# Mutations in a minibinder against a bacterial OmpA-like domain

The target is a bacterial OmpA-like domain-containing protein, possibly a single domain of it. The site combines a helix face, an exposed strand edge and neighboring loops.

Target sequence: MIFRPIKQAVKEPIWLTVFCDMTTNLMLFFLLLYGFTRLSKSRQQEMYAALSSAGNREKILQRKADGVLKKFAEDETSSNLKQMMSRGDLNKYSNLETSESQIRLVLNTPVLFDSGRAELKPETKALLKGIARTLSMTSYKIVVEGHTDNVPIKSQEFRSNWELSARRAVNVINYFVSRGLPAERCIAAGYGEYFPRYSNDDFAQRQKNRRIEIVLLKEDIE

Starting binder, 63 residues: MDKEELMKILKKSKYTLSEVIDRLSDIGKDPVILRFSKDENGKRRVRVSLPGVSVSVDVPVDD

This is the structural model for those sequences.
């Protein structure tokens, strides 16, 4: 008695059964799609491989291979930079910082520039050439940051530490582009004196704020 | 004048990169951000931007 459907006396048409099957399949399809979108990137790739043709499997394998090659290039880039910076005098004036998101090379200003100048010293071009070749091992974005201490610049050429730092960053990037790095990978930033790493109150520490930071950003491939 | 007004004025002008940076030197503590690109003829260009400012200035790279 509880299950007296109003249409039980009317024979269920074959089309109603077909529509119910189609609707059920469509709901299962959308539930599968919804579940796929909620899975992690790794599990999505596994499910996609199970559901797809050989052509789609080839795409997934290529994506995994690209990720492995990218990691090798990152590791080789870090290793080569570390070797270059471990040489005698450069060890005193450089530092390499590696994280999950970036590789950051810190160079104290006297390595690259004379005091108050933005032009690259001729003797440092071999160093920058080696750095440029090493940075070309990946396709990641390159940011060159210029930094100064808080001592006001006294020059007719530059009106502020901000301008000096920006110009130094530009000149480093111009050299990298001349060595074959794509211009579209490169970003220069001038920070002036406003992002110190060390106290500006101590004379020796203040000098370490005079630096160029070359940052390789580990971005997604897109 | 504020950052956005200055950037709008610089966008309307045909200043060189050096002139743009020189005029931006009075803004204060924010970094200047320079993004490099090439135009259709292969000539290098740079887009000058500031944090929090929607207006940017696109100028040729000085030789």
């Amino acid at each position: 008695m509880i299950f007296r459907p109003i249409k039980q006396a009317v024979k269920e048409p074959i089309w109603l059964t077909v529509f119910c099957d189609m609707t059920t399949n469509l709901m299962l399809f959308f539930l599968l799609l919804y579940g796929f979108t909620r899975l992690s990137k790794s599990r999505q790739q596994e499910m996609y491989a199970a559901l797809s043709s050989a052509g789609n499997r080839e795409k997934i394998l290529q994506r995994k291979a690209d990720g492995v090659l990218k990691k090798f290039a990152e590791d080789e880039t870090s290793s080569n930079l570390k070797q270059m910076m471990s040489r005698g005098d450069l060890n005193k004036y450089s530092n390499l910082e590696t994280s999950e998101s970036q590789i950051r090379l810190v160079l104290n200003t006297p390595v690259l520039f004379d005091s108050g100048r933005a032009e690259l010293k001729p003797e440092t071009k071999a160093l920058l050439k080696g750095i440029a070749r090493t940075l070309s091992m990946t396709s990641y974005k390159i940011v060159v940051e210029g930094h100064t201490d808080n001592v006001p610049i006294k020059s007719q050429e530059f009106r502020s530490n901000w301008e000096l730092s920006a110009r130094r960053a530009v000149n480093v990037i111009n050299y990298f582009v001349s060595r074959g790095l794509p211009a579209e990978r490169c970003i220069a930033a001038g920070y002036g004196e406003y992002f110190p790493r060390y106290s500006n109150d101590d004379f020796a520490q203040r000098q370490k704020n005079r630096r160029i930071e070359i940052v390789l950003l580990k971005e997604d491939i897109e | 004048m504020d950052k956005e007004e200055l950037m709008k004025i610089l966008k309307k002008s045909k200043y060189t990169l050096s002139e743009v940076i020189d005029r931006l030197s009075d803004i204060g503590k924010d970094p200047v951000i320079l993004r490099f690109s090439k135009d259709e003829n292969g000539k290098r260009r740079v887009r000058v931007s500031l944090p929090g400012v929607s207006v940017s200035v696109d100028v040729p790279v000085d030789d």

All structures and binding effects described here are computed predictions, and experiments might show otherwise. Each trial applies script-chosen mutations to the best design so far, and they carry forward only if the variant is superior.

## Helix 2 and the entry to strand 1

Trial 1 makes L24P in binder helix 2, where leucine grazes target W162. The variant is inferior by the score and cannot be placed reliably on the target. Proline lacks a backbone amide hydrogen and probably disrupts the helix.

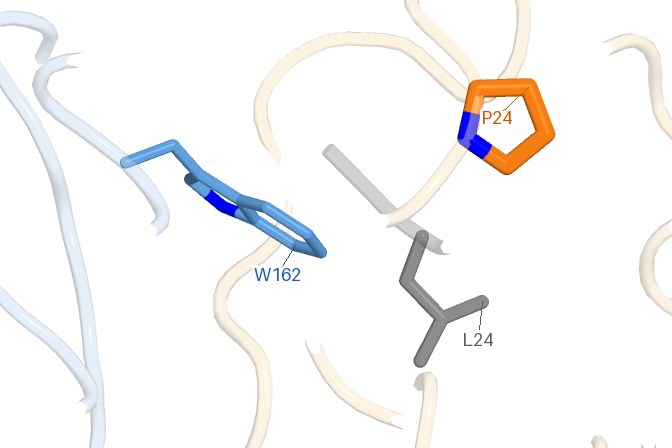
L24P is overlaid on the earlier pose, with the old side chain gray, the new one orange and target W162 blue. Throughout, dashed lines are the polar contacts of just the one model drawn; the text counts only contacts that most of the models share.

Trial 2 combines I21R/L24Y/L34I. In helix 2, I21 rests against target E163 and L24 grazes W162, while L34 in strand 1 meets target A188 through packing and a backbone hydrogen bond. The score is essentially unchanged, so the starting design stays. In a shifted pose, R21 lies against target W162 and Y194, hydrogen-bonding to the latter. Y24 has no lasting contact, and I34 keeps only the backbone bond. Binder S18 trades its hydrogen bond with target R167 for packing against R159. Gains and losses may cancel.

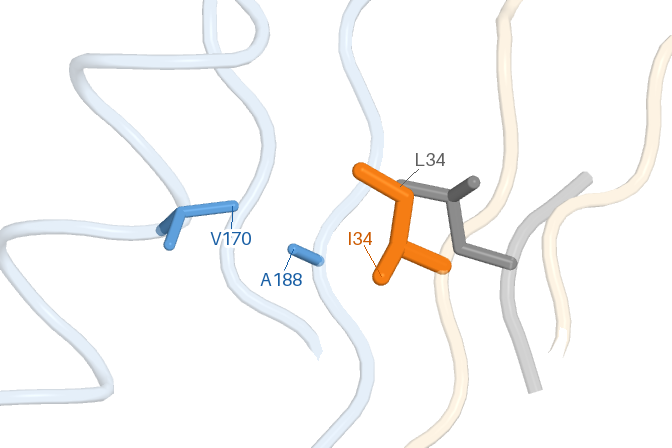
L34I is shown by target V170 and A188, with the old binder overlaid on the new pose.

Trial 3 introduces S25T/P31A/I33R. Helical S25 contacts target W162, loop residue P31 sits against target Y191 and F195, and I33 in strand 1 skims target I187 and A188. By the score, the combination is inferior, and its placement is uncertain. Losing proline's contact with the aromatic rings is one possible cause.

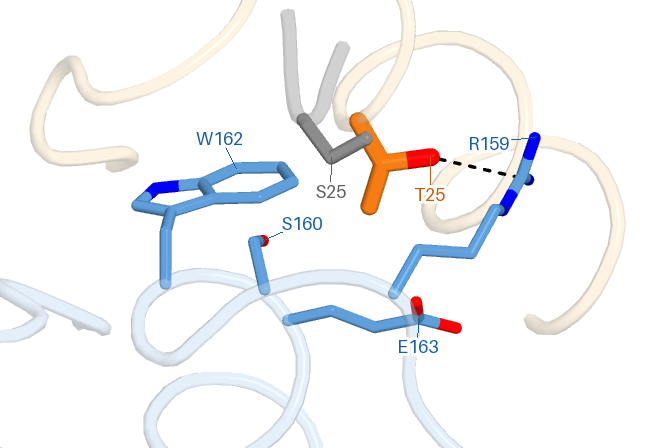
S25T appears with target R159, S160, W162 and E163.

In trial 4, D30L replaces a loop aspartate that only brushes target W162 and G190. The result is inferior by the score, with no dependable pose. Such faint contacts do not explain the loss, although aspartate may help shape the loop.

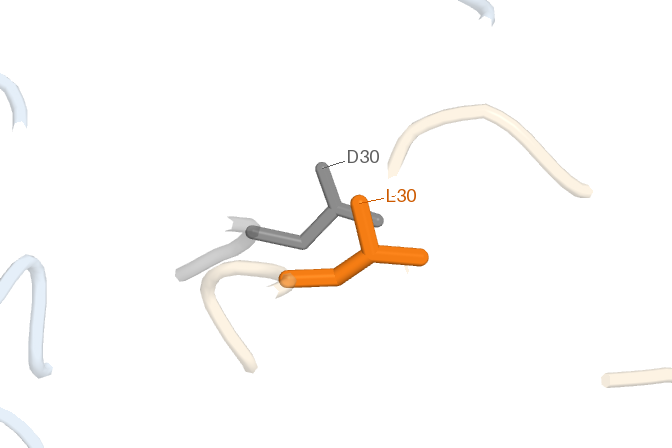
D30L is shown with no target residue close enough to draw.

Trial 5 pairs D26Y/V32P. D26 in helix 2 lightly touches target R159, while V32 in strand 1 contacts target W162 and bonds to the backbone of G190. The pair proves inferior by the score, and no clear binding mode emerges. Proline may interrupt strand pairing, though its effect is not isolated.

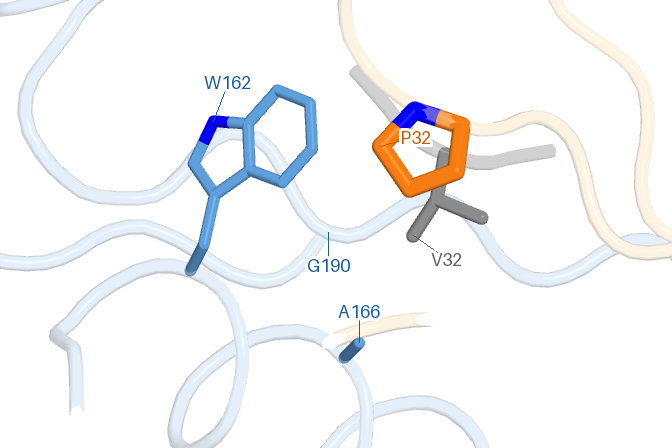
V32P appears with target W162, A166 and G190.

Trial 6, I21Y/S25H, alters helix residues that lie against target E163 and W162, respectively. This variant is inferior by the score and has no reliable pose. Either larger side chain could crowd the target helix.

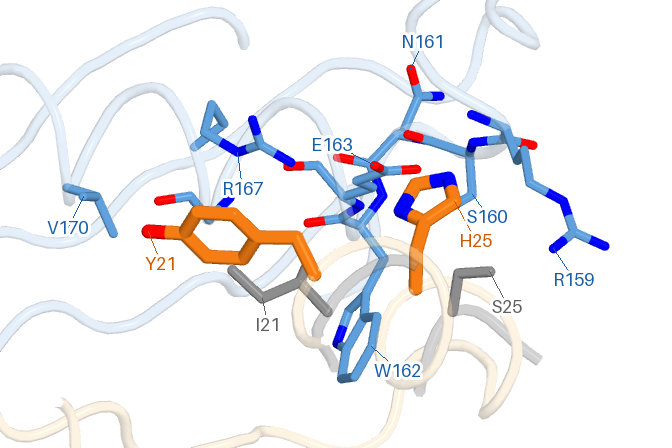
I21Y/S25H is overlaid on the earlier pose, near target residues including W162, E163 and A166.

## Strand 1 and the preceding loop

Trial 7 makes F36A in strand 1, where phenylalanine nestles among target V170, I173, A183 and A188. Alanine is inferior by the score, leaving the complex poorly defined. A methyl group probably cannot cover this hydrophobic patch.

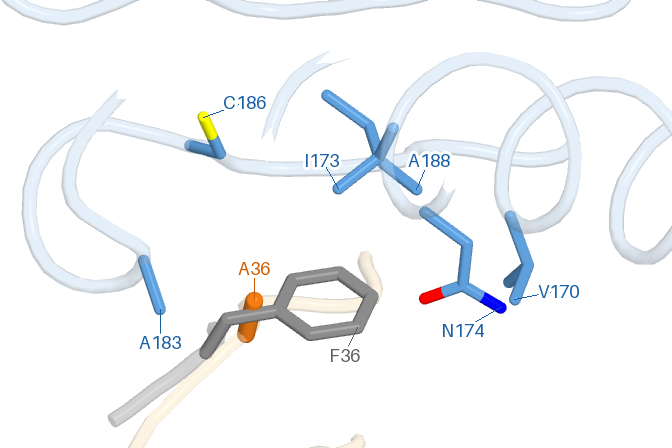
F36A faces target residues including V170, I173, A183 and A188.

Trial 8 replaces the same ring on the same patch through F36I. It too is inferior by the score, without a trustworthy pose. Hydrophobicity alone seems insufficient, since branched isoleucine lacks the ring's reach and flat face.

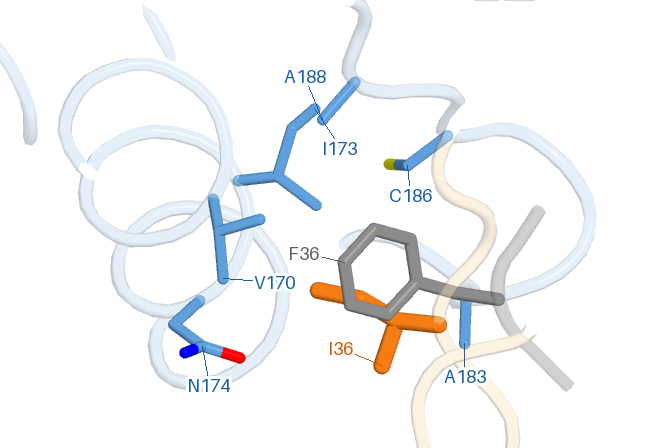
F36I faces target residues including V170, I173 and A183.

In trial 9, R35I changes a strand residue that rests on target I187. The mutant is inferior by the score, and its docking is unresolved. The contacts offer no clear reason, since isoleucine would ordinarily suit both a strand and a nonpolar neighbor.

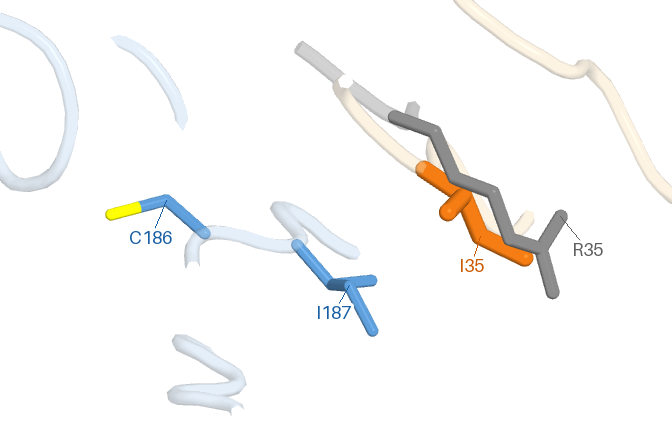
R35I appears with target C186 and I187.

Trial 10 tests K29F/S37I. The loop lysine leans on target Y194, and the strand serine just reaches target A183. By the score this design is inferior, and it has no convincing placement. Hydrophobic groups may fit these peripheral positions poorly, but their effects cannot be separated.

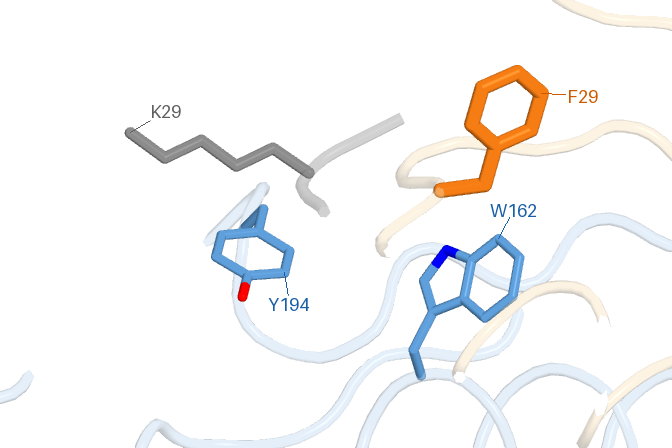
K29F is overlaid on the earlier pose beside target W162 and Y194.

Trial 11, L24V/K29D, changes the helix leucine grazing target W162 and the lysine against target Y194. The outcome is inferior by the score, with uncertain geometry. Valine is a poorer helix former and aspartate lacks lysine's length and positive charge, so either could contribute.

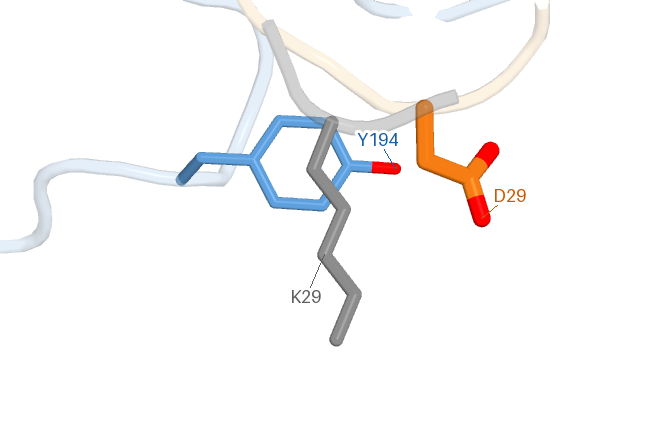
K29D appears beside target Y194.

Trial 12 applies F36H to the ring contacting target V170, I173, A183 and A188. Histidine is inferior by the score and yields no dependable complex. Although aromatic, its ring is probably too small and polar for this patch.

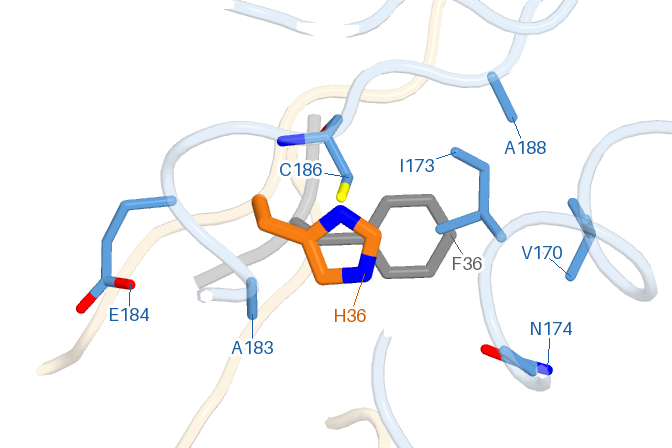
F36H faces target residues including I173, N174 and A183.

Trial 13 makes G28M/D30M in the loop. Both original residues skim target W162, with G28 also near target Y194 and D30 near target G190. The double mutant is inferior by the score and cannot be positioned with confidence. The loop may depend on glycine's flexibility or, as D30L suggests, on aspartate.

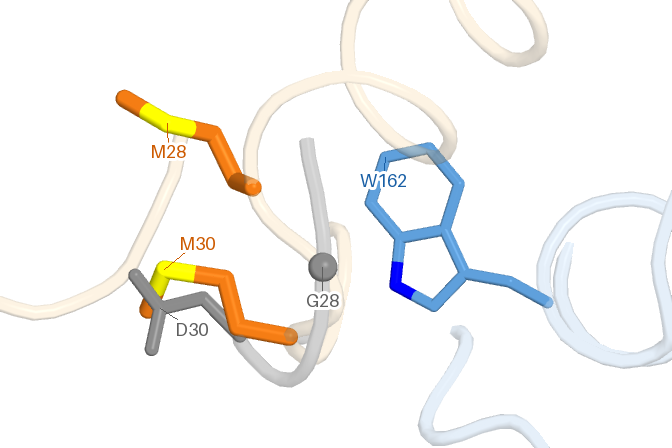
G28M/D30M is overlaid on the earlier pose beside target W162.

## Strand 2 and the tail

Trial 14 introduces R44L/V61A, still on the starting design. R44 in strand 2 hydrogen-bonds to target N174 and lies against V177, whereas V61 in the tail has no persistent contact. The variant is far superior by the score and becomes the best design so far. L44 only brushes target N174 and A183, A61 stays unengaged, and binder V32 gains packing against target G190. These contacts hardly explain so large a gain. Removing a long, charged side chain beside the hydrophobic patch may help the strands settle, but neither mutation is tested alone.

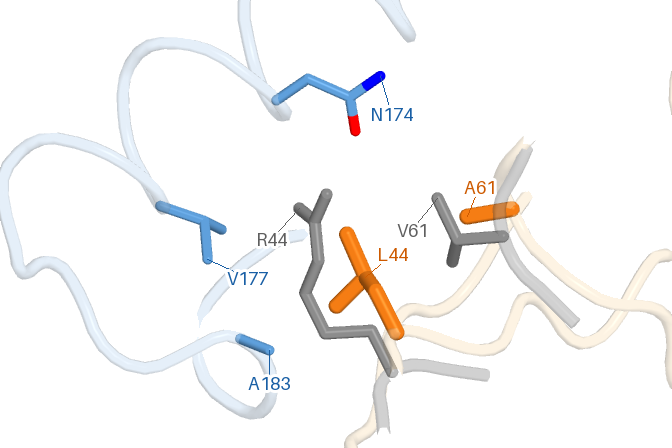
R44L/V61A is shown with target N174, V177 and A183.

## The helix face and strand edge

Trial 15 adds D22R in helix 2. The aspartate packs against target R159 and forms a salt bridge with it, but also sits near negatively charged target E163. Arginine is superior by the score and is carried forward. It forms a salt bridge with target E163, hydrogen-bonds to the backbone of E157 and lies along R159 and E163. The new bonds and relief of acidic repulsion likely outweigh the cost of a positive charge near R159.

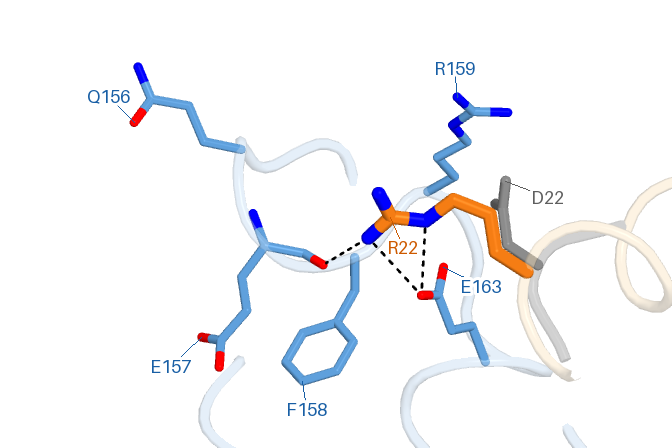
D22R appears with target Q156, E157, F158, R159 and E163.

Trial 16 combines I21L/L34M/F36Y. In the best design so far, I21 touches target W162, E163 and A166, and L34 touches target V170 and A188. F36 covers target V170, I173, A183, C186 and A188. By the score the combination is superior, and all three mutations are kept.

L21 retains contact with target W162 and A166, while M34 extends its packing to target A166 and A189. Y36 rests against target I173, A183 and C186 and adds a hydrogen bond to N174. The backbone bonds from binder positions 34 and 36 to target A188 and C186 persist, and binder K38 now meets target A183. Flexible methionine may fill the space between helix and strand, while tyrosine preserves a large ring and offers a hydroxyl to a polar neighbor. Their individual contributions remain unknown.

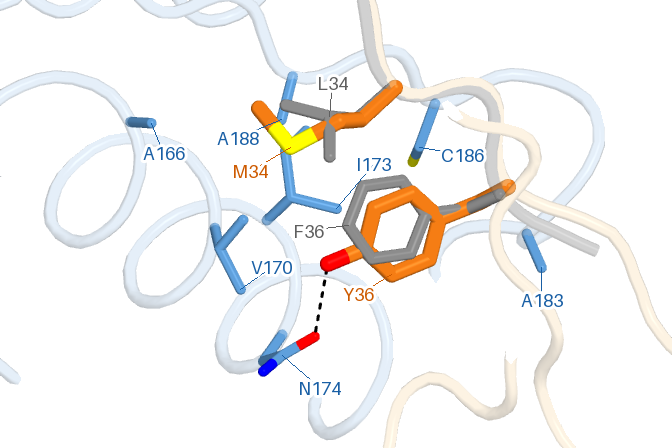
L34M/F36Y is shown among target residues including A166, V170, N174 and A188.

## The binder loops

Trial 17 tests K29R/N41D/D62H. K29 leans on target Y194, and the other two loop residues make no sustained contact. The variant is comparable by the score and is not retained. R29 keeps the Y194 contact, suggesting that arginine can stand in for lysine. H62 reaches target N174 without evident net benefit.

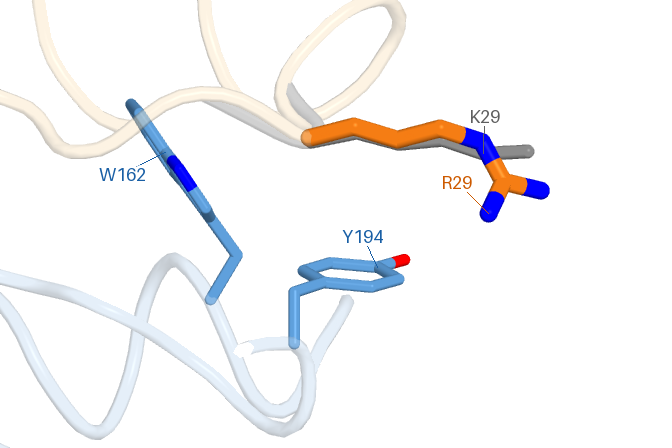
K29R appears with target W162 and Y194.

Trial 18 makes K29L/D30E, where K29 contacts target Y194 and the D30 backbone now hydrogen-bonds to target W162. This pair is far inferior by the score. Both interactions survive, so the contacts do not account for the drop. Lysine's charge or aspartate's short side chain may support the loop's conformation.

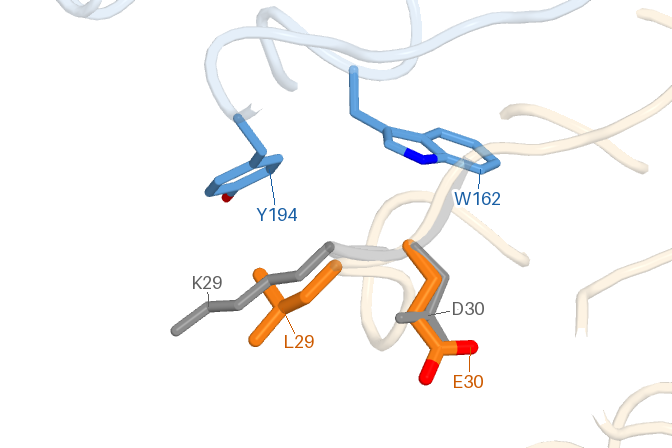
K29L/D30E appears with target W162 and Y194.

## What the target wants from a binder

The best design overall comes from trial 16 and carries I21L/D22R/L34M/F36Y/R44L/V61A. It is far superior to the start by the score, and its interface is predicted with confidence.

Final sequence: MDKEELMKILKKSKYTLSEVLRRLSDIGKDPVIMRYSKDENGKLRVRVSLPGVSVSVDVPADD

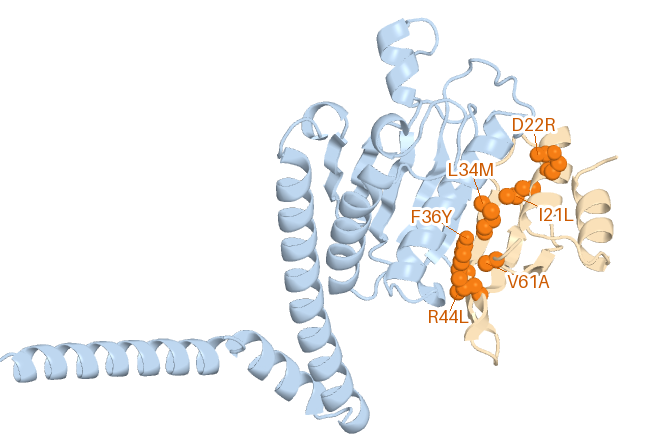
The final complex shows the target in pale blue, the binder in pale orange and the mutated side chains as orange spheres.

The predictions favor a binder strand whose positions 32, 34 and 36 pair with the backbone of target G190, A188 and C186. Valine suits 32, a flexible hydrophobic residue suits 34, and 36 appears to need a large aromatic ring. On the binder helix, they favor arginine at 22 facing target E163, with leucines at 21 and 24 and a small serine at 25 around target W162. Leucine at binder position 44, introduced alongside V61A, ends up against target V177.

The favored binder loop keeps lysine or arginine at 29 against target Y194, aspartate at 30, and proline at 31 against target Y191 and F195. The predictions argue against proline at 24, smaller side chains at 36, isoleucine at 35 and leucine at 30. Less certainly, because the mutations come in combinations, they also disfavor proline at 32, larger residues at 25, and hydrophobic or acidic residues at 29.